Interviewer: The target is the Sigma-B regulation protein RsbU, a phosphoserine phosphatase from Cohnella.

Target sequence: MSAPVTNDGYGGVSTVGRLLLMQDDLIQEADEAFCRLFGFTPHALTGIRFESILTRASQILYQLHFSPSLRLNGKVEEGRFTLKSGRAETVKIVVAAIAIQEGNEACYELLICQDR

Starting minibinder: SHRQIAETLAEQKKLYQRIARYMDQVDHHQRRQKASGSGRVVAELQAKVDALERKIEATKNEYLAGDKRLAVLRAALQ

The predicted pose of the binder on its target:
Amino acid sequence: MSAPVTNDGYGGVSTVGRLLLMQDDLIQEADEAFCRLFGFTPHALTGIRFESILTRASQILYQLHFSPSLRLNGKVEEGRFTLKSGRAETVKIVVAAIAIQEGNEACYELLICQDR
Amino acid sequence: SHRQIAETLAEQKKLYQRIARYMDQVDHHQRRQKASGSGRVVAELQAKVDALERKIEATKNEYLAGDKRLAVLRAALQ
């Protein structure tokens, strides 16, 4: 059982969800906070591309800048997107990402919170 | 030159923000389409979506042209 993803100090409740993506952007893992915050079951997310849970607008913006920057620099501090939640609602989100090594494979760790 | 690079990056930021605003408008019109029972209103909203999508494509192409210009300018500095 892992520790909570990140507590930013604003009240002690995790408001940050974590996704682990393969290099082809397939979701390998979604933590409990992400699923709870955005209304998914982990089963529904594993094996689909991250961009498929974004609005079409956000898919374009993700592909235009965020994804190439992550691949090139190994890190993106902030991207703003609109998520299609598991409750059939659109939710504005803020995403930060970093390339990490998970065993012998390079992956992307995404930290995602709701954009007020 | 460094000034030309900075100018290109600043323009790309404006283009990115413009795409984001157009896409928000597309989402707004599409939500209204799904809520409407009028075929005429649905067709009017589709025309607005189509026009926005053309603007998005053009703005995306301008952004990508900026990428090519940056590559040339950066190579010229080395």

All structures and outcomes here are computed predictions, not experimental measurements.

The first mutant has histidine in place of the binder's Tyr63. Is that positive, negative or null for affinity?

Designer: Negative, the model predicts. Neither design settles into a reliable pose on the target, so no contact explains this change in the second helix. The starting design remains our reference, the best so far.

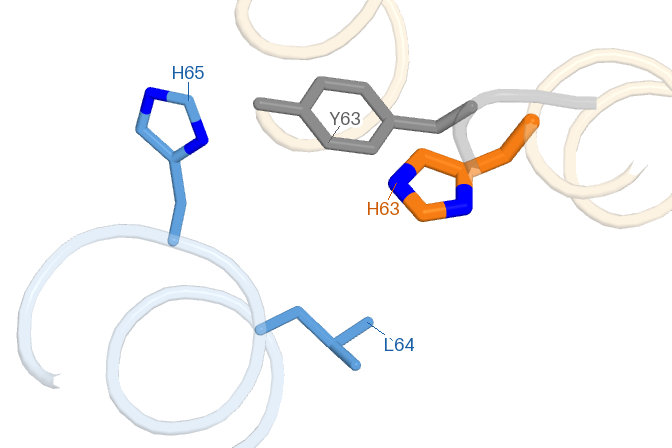
Histidine in place of Tyr63 near target Leu64 and His65, with the old side chain gray, the new one orange and target residues blue. Only one of the repeated predictions is pictured each time, with dashes for its possible hydrogen bonds; the description keeps to bonds found in a majority of the models.

Interviewer: How do arginine in place of Tyr16 and glutamate in place of Gln30 alter the interaction?

Designer: It is predicted to be enhanced, and this becomes the reference. A defined pose appears, with Arg16, on the binder's first helix, lying against the target's His65 and hydrogen bonding to it. Glu30 makes no lasting contact. Arginine's long arm and flat, hydrogen-donating tip plausibly suit histidine, but the two substitutions share the credit.

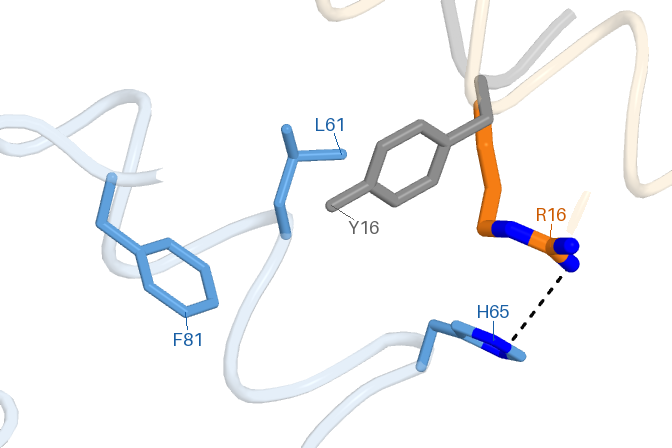
Arginine in place of Tyr16, with target Leu61, His65 and Phe81.

Interviewer: What's the effect on binding of aspartate in place of Glu53, with glutamate in place of Tyr63?

Designer: Strongly negative in the prediction, with no dependable pose. In the reference, the binder's Tyr63 rests on target Leu64 and hydrogen bonds to its backbone and to His65, while Glu53 has no regular partner. Trading a ring for a charge beside leucine is the likelier problem, though it isn't isolated.

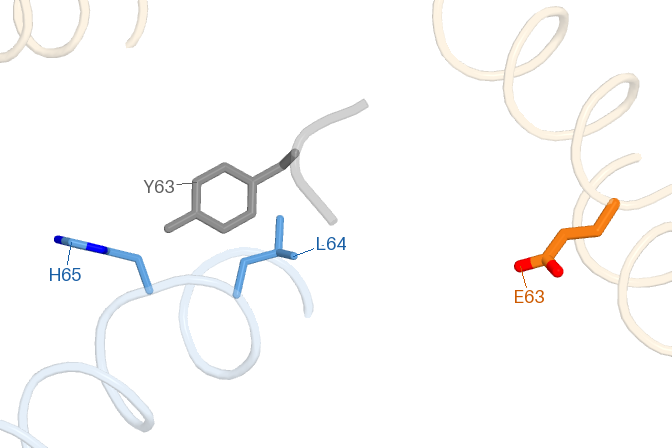
Glutamate in place of Tyr63, overlaid on the reference pose near target Leu64 and His65.

Interviewer: Would lysine in place of Arg16, with glutamate in place of Asp27, bind weaker than the reference, or stronger?

Designer: Much weaker, the model suggests, and the pose becomes uncertain. Asp27 has no stable contact in this reference. Lysine keeps the charge of Arg16 but lacks its flat guanidinium group, so charge alone may not satisfy the target's His65.

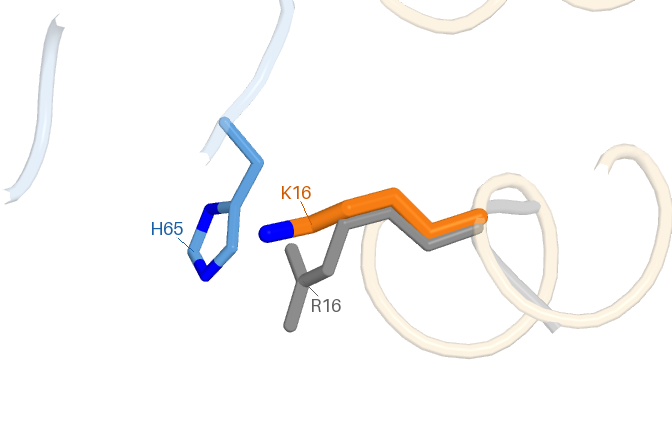
Lysine in place of Arg16, overlaid on the reference pose near target His65.

Interviewer: Any binding penalty from arginine in place of Tyr63?

Designer: Yes, a large predicted penalty. The ring's packing on target Leu64 and its hydrogen bonds give way to no clear pose at all. This substitution stands alone, and I infer that a flexible, charged side chain is a poor cover for that leucine.

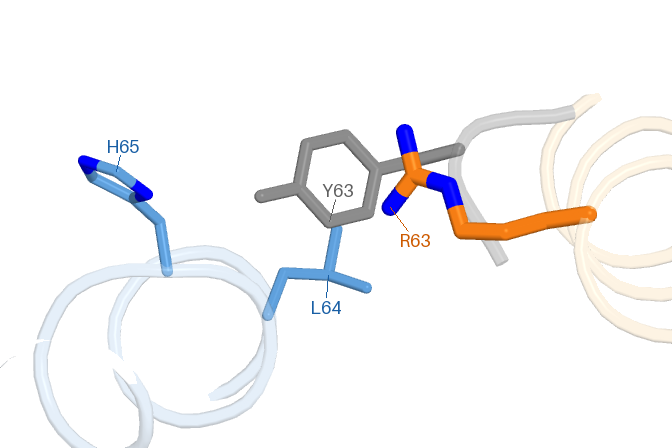
Arginine in place of Tyr63, overlaid on the reference pose near target Leu64 and His65.

Interviewer: Rate tryptophan in place of Arg16, together with aspartate in place of Glu53.

Designer: Very negative for predicted affinity, and the binder's placement is unresolved. Glu53 has no consistent contact to lose. Tryptophan offers a flat surface, but its rigid bulk may not reproduce the way Arg16 reaches and bonds to target His65.

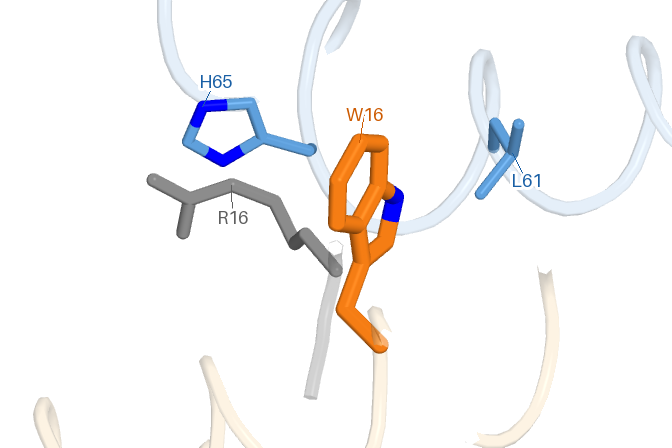
Tryptophan in place of Arg16, with target Leu61 and His65.

Interviewer: What happens to the interaction with leucine in place of both Arg16 and Lys60?

Designer: It is greatly diminished in the model, which finds no convincing pose. Leucine cannot make the Arg16 hydrogen bond to target His65. The binder's Lys60 only grazes target Ile60 and Leu64, and any benefit from a greasier residue there fails to rescue the pair.

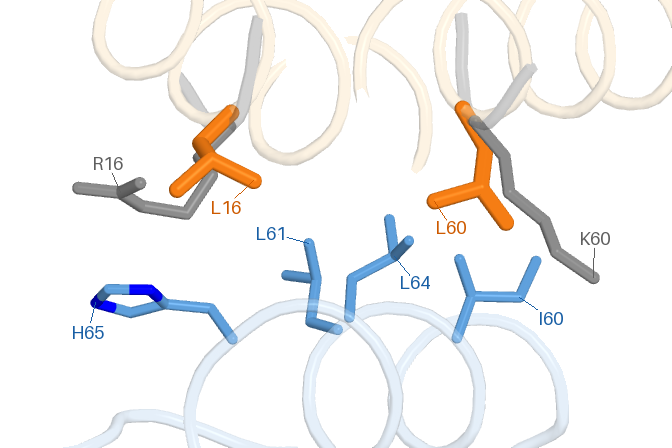
Leucine in place of Arg16 and Lys60, overlaid on the reference pose near target Ile60, Leu61, Leu64 and His65.

Interviewer: In a word or two, what's the effect of glutamine in place of Arg16 and asparagine in place of Asp24?

Designer: Sharply negative, as predicted binding goes. The pose is lost again. Asp24 has no persistent partner in this reference, so suspicion falls on position 16. Glutamine can hydrogen bond, but it is shorter than arginine and may not reach target His65 as well.

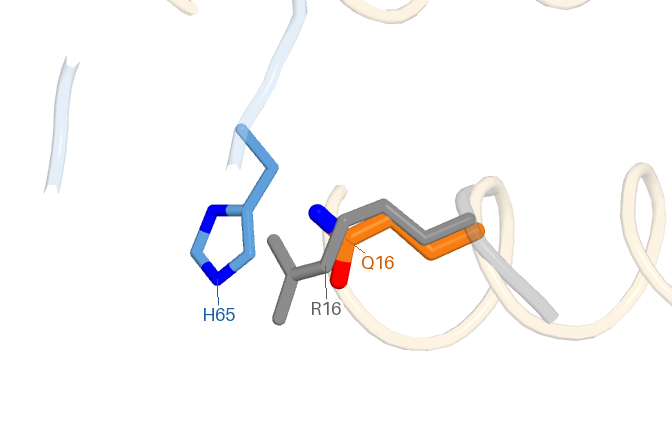
Glutamine in place of Arg16, overlaid on the reference pose near target His65.

Interviewer: Would histidine in place of Tyr63, on the present reference, bind weaker or stronger?

Designer: Stronger, by prediction, and it becomes the reference. His63 keeps a ring against target Leu64 but gives up tyrosine's hydrogen bonds, so those appear dispensable. The contacts don't explain the gain itself. This same substitution hurt the starting design, which lacked Arg16 and Glu30, so its value depends on the background.

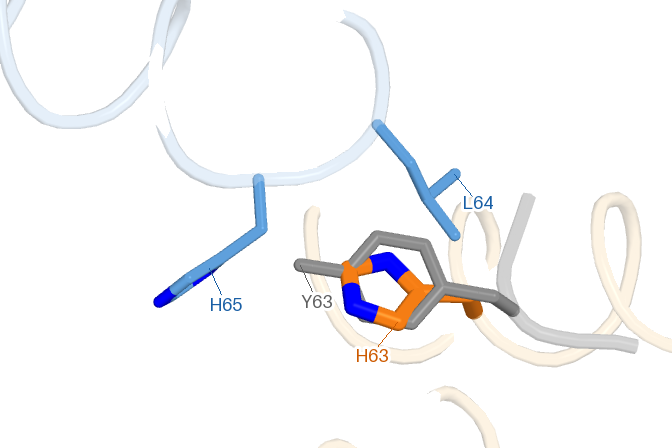
Histidine in place of Tyr63, with target Leu64 and His65.

Interviewer: Is there a penalty for aspartate in place of Glu53, plus arginine in place of Lys60?

Designer: Yes, the model expects one. Glu53 just brushes target Arg56, whereas Asp53 forms a salt bridge with it, and the binder's Arg60 rests on target Ile60 as the lysine does. The contacts don't account for the loss, but they show that an added salt bridge guarantees nothing.

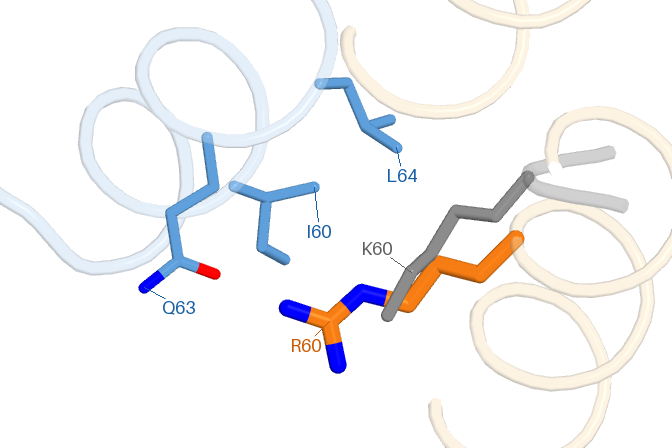
Arginine in place of Lys60, with target Ile60, Gln63 and Leu64.

Interviewer: How do you rate lysine in place of Val42 for affinity?

Designer: Negative, according to the prediction. Neither residue at this second-helix position keeps in contact with the target, so the interface offers no explanation. Val42 stays.

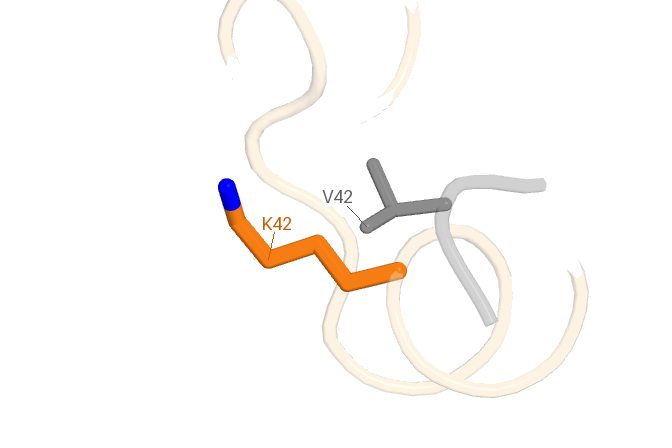
Lysine in place of Val42, with no target residue close enough to draw.

Interviewer: How is the interaction altered by asparagine in place of Arg16 and glutamine in place of Met23?

Designer: It is severely diminished in the prediction, with no trustworthy pose. In the current reference, Arg16 lies on target Leu61 as well as bonding to His65, and Met23 sits against target Arg56, Ala57 and Ile60. Asparagine is probably too short and glutamine may be too polar, but their effects can't be separated.

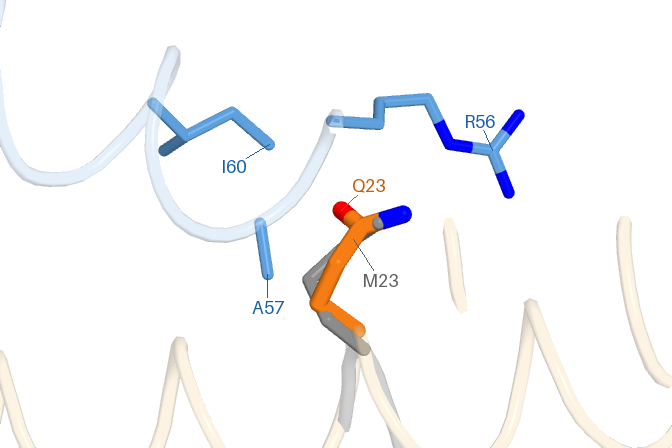
Glutamine in place of Met23, overlaid on the reference pose near target Arg56, Ala57 and Ile60.

Interviewer: What's the effect of lysine in place of both Arg16 and Ile19?

Designer: Heavily negative for modelled binding, leaving no settled pose. Both original residues lean on target Leu61. The mutant removes arginine's tip from the target's His65 and puts a charge where Ile19 makes a hydrophobic contact. Either could be costly.

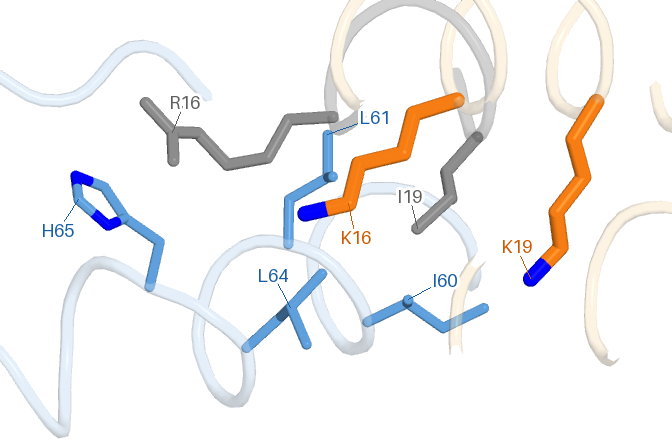
Lysine in place of Arg16 and Ile19, overlaid on the reference pose near target Ile60, Leu61, Leu64 and His65.

Interviewer: Weaker or stronger with leucine in place of Ile19 and methionine in place of Arg74?

Designer: Far weaker, the model predicts, and it cannot place the binder reliably. Leucine is as hydrophobic as isoleucine but branches differently, so the fit against target Leu61 may depend on shape. However, Arg74 lightly touches target Leu72, and its replacement could contribute too.

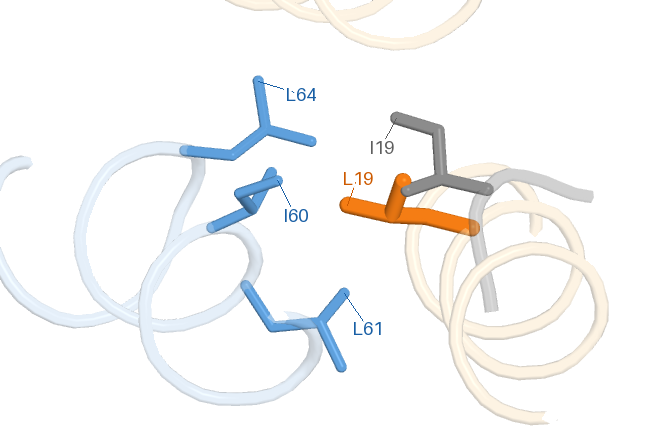
Leucine in place of Ile19, with target Ile60, Leu61 and Leu64.

Interviewer: Any penalty from valine in place of Asp27?

Designer: None; it's a predicted bonus, and this is the new reference. By now Asp27 has a salt bridge with target Arg56, and valine only skims that residue. The contacts don't explain the gain, though an exposed ion pair can be worth little once the cost of shedding water is paid.

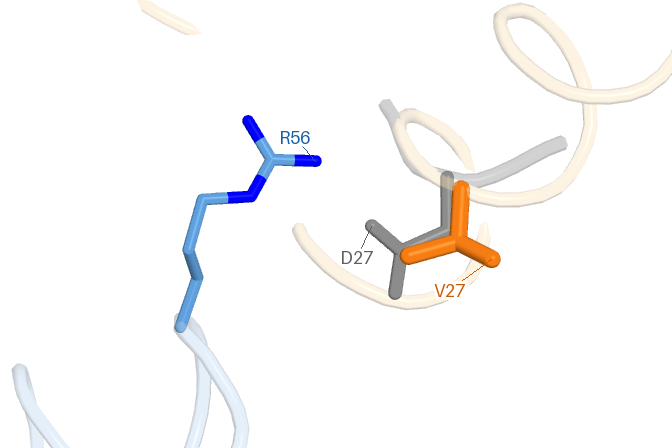
Valine in place of Asp27, with target Arg56.

Interviewer: Is proline in place of Glu53 positive, negative or null?

Designer: Decidedly negative for predicted affinity, and no firm pose remains. Glu53 makes only glancing contact with target Arg56, so the damage is probably structural. Proline lacks the backbone hydrogen needed within a helix and may kink the second one, which carries His63.

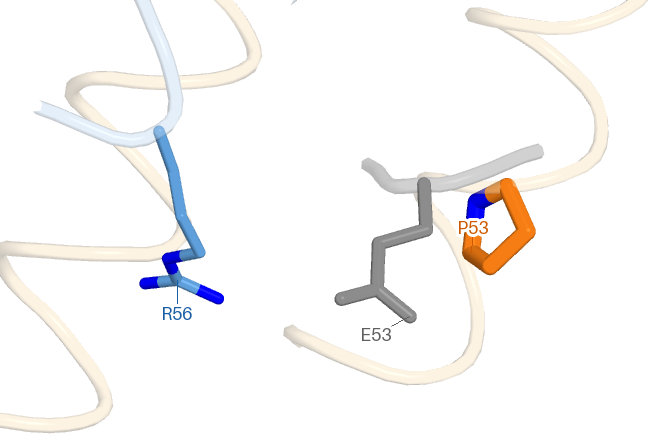
Proline in place of Glu53, overlaid on the reference pose near target Arg56.

Interviewer: What do valine in place of Ile19 and glutamine in place of Glu30 do to the interaction?

Designer: They are expected to diminish it greatly, and the pose is no longer defined. Valine offers less surface to target Leu61, while glutamine removes the charge behind a salt bridge that Glu30 now makes with target Arg56. Either loss could be responsible.

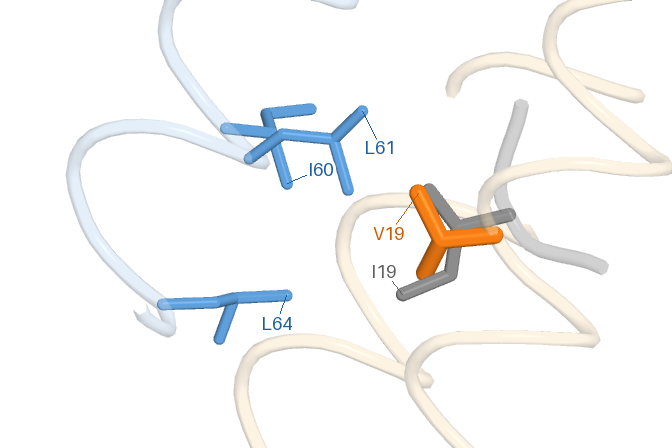
Valine in place of Ile19, with target Ile60, Leu61 and Leu64.

Interviewer: Briefly, what's the effect of tyrosine in place of both Met23 and His63?

Designer: Strongly negative in the model, without a credible pose. Tyrosine at 63 is less favored than histidine against target Leu64, but it supported a pose earlier. That suggests trouble at 23, where a bulky ring may crowd the target's Arg56, Ala57 and Ile60, which methionine lies against.

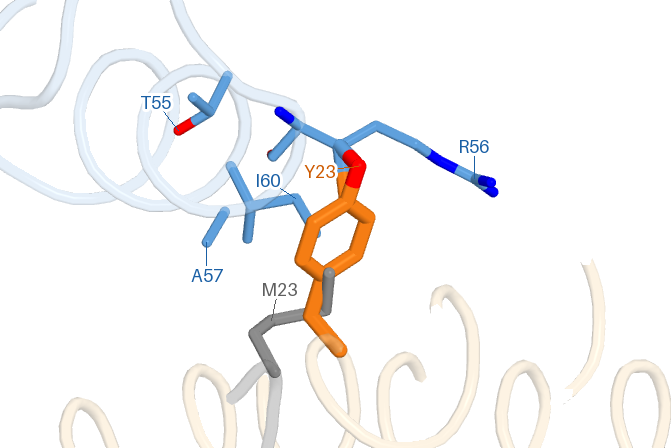
Tyrosine in place of Met23, with target Thr55, Arg56, Ala57 and Ile60.

Interviewer: Would glycine in place of Met23, with methionine in place of Gln33, bind weaker or stronger?

Designer: Much stronger, the model predicts, making it the reference. Gly23 gives up methionine's packing and just grazes target Ala57, and neither residue at 33 holds a contact. The pose shifts: the binder's Ile19 gains target Ala57, Asp24 forms a salt bridge with target Lys92, and Val27 meets target Thr90, while Glu30 loses its bridge to target Arg56. Removing a side chain may let the first helix settle differently, although glycine isn't tested apart from Met33.

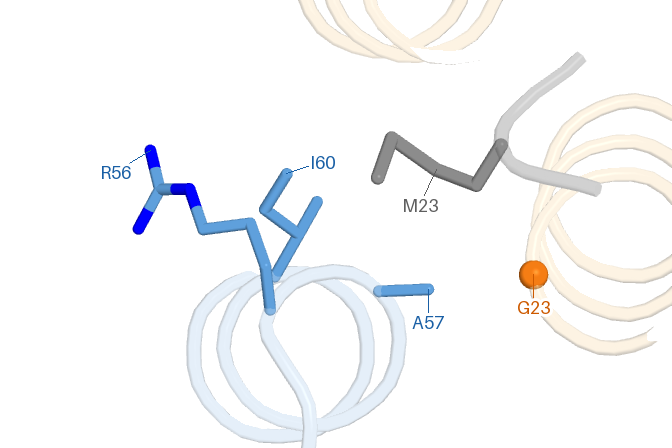
Glycine in place of Met23, with target Arg56, Ala57 and Ile60.

Interviewer: Which design is best overall?

Designer: That last mutant, which carries Arg16, Gly23, Val27, Glu30, Met33 and His63. It is predicted to bind far better than the start, with a well-defined interface.

Final sequence: SHRQIAETLAEQKKLRQRIARYGDQVVHHERRMKASGSGRVVAELQAKVDALERKIEATKNEHLAGDKRLAVLRAALQ

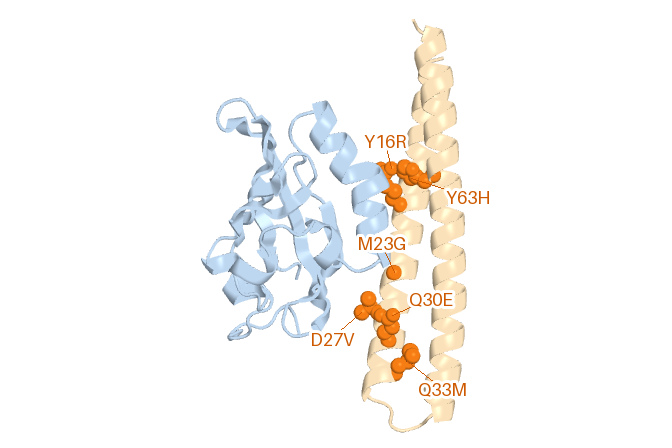
The final complex, with the target pale blue, the binder pale orange and side chains that differ from the start as orange spheres.

Interviewer: What does this target want from a binder?

Designer: The predictions favor covering its helical patch of Ala57, Ile60, Leu61, Leu64 and His65. On the binder's first helix, that means arginine at 16 against target Leu61 and His65, isoleucine at 19 against Ala57 and Leu61, and minimal bulk at 23. Every replacement of Arg16 or Ile19 fares badly, though each comes with another substitution.

Further along, the binder's Asp24 supplies a negative charge for target Lys92, Val27 gives a small nonpolar surface to target Thr90, and Arg31 hydrogen bonds to that threonine, including its backbone.

On the second helix, the predictions favor a ring at 63, preferably histidine, which joins the binder's own Leu64 against target Leu64. The binder's Lys60 lies across target Ile60 and Leu64, despite the like charge of target Arg56 nearby.

They argue against charged side chains at 19 or 63, a large ring at 23 and proline within the second helix. Nor do they reward chasing salt bridges to the target's Arg56, since the best design does without them.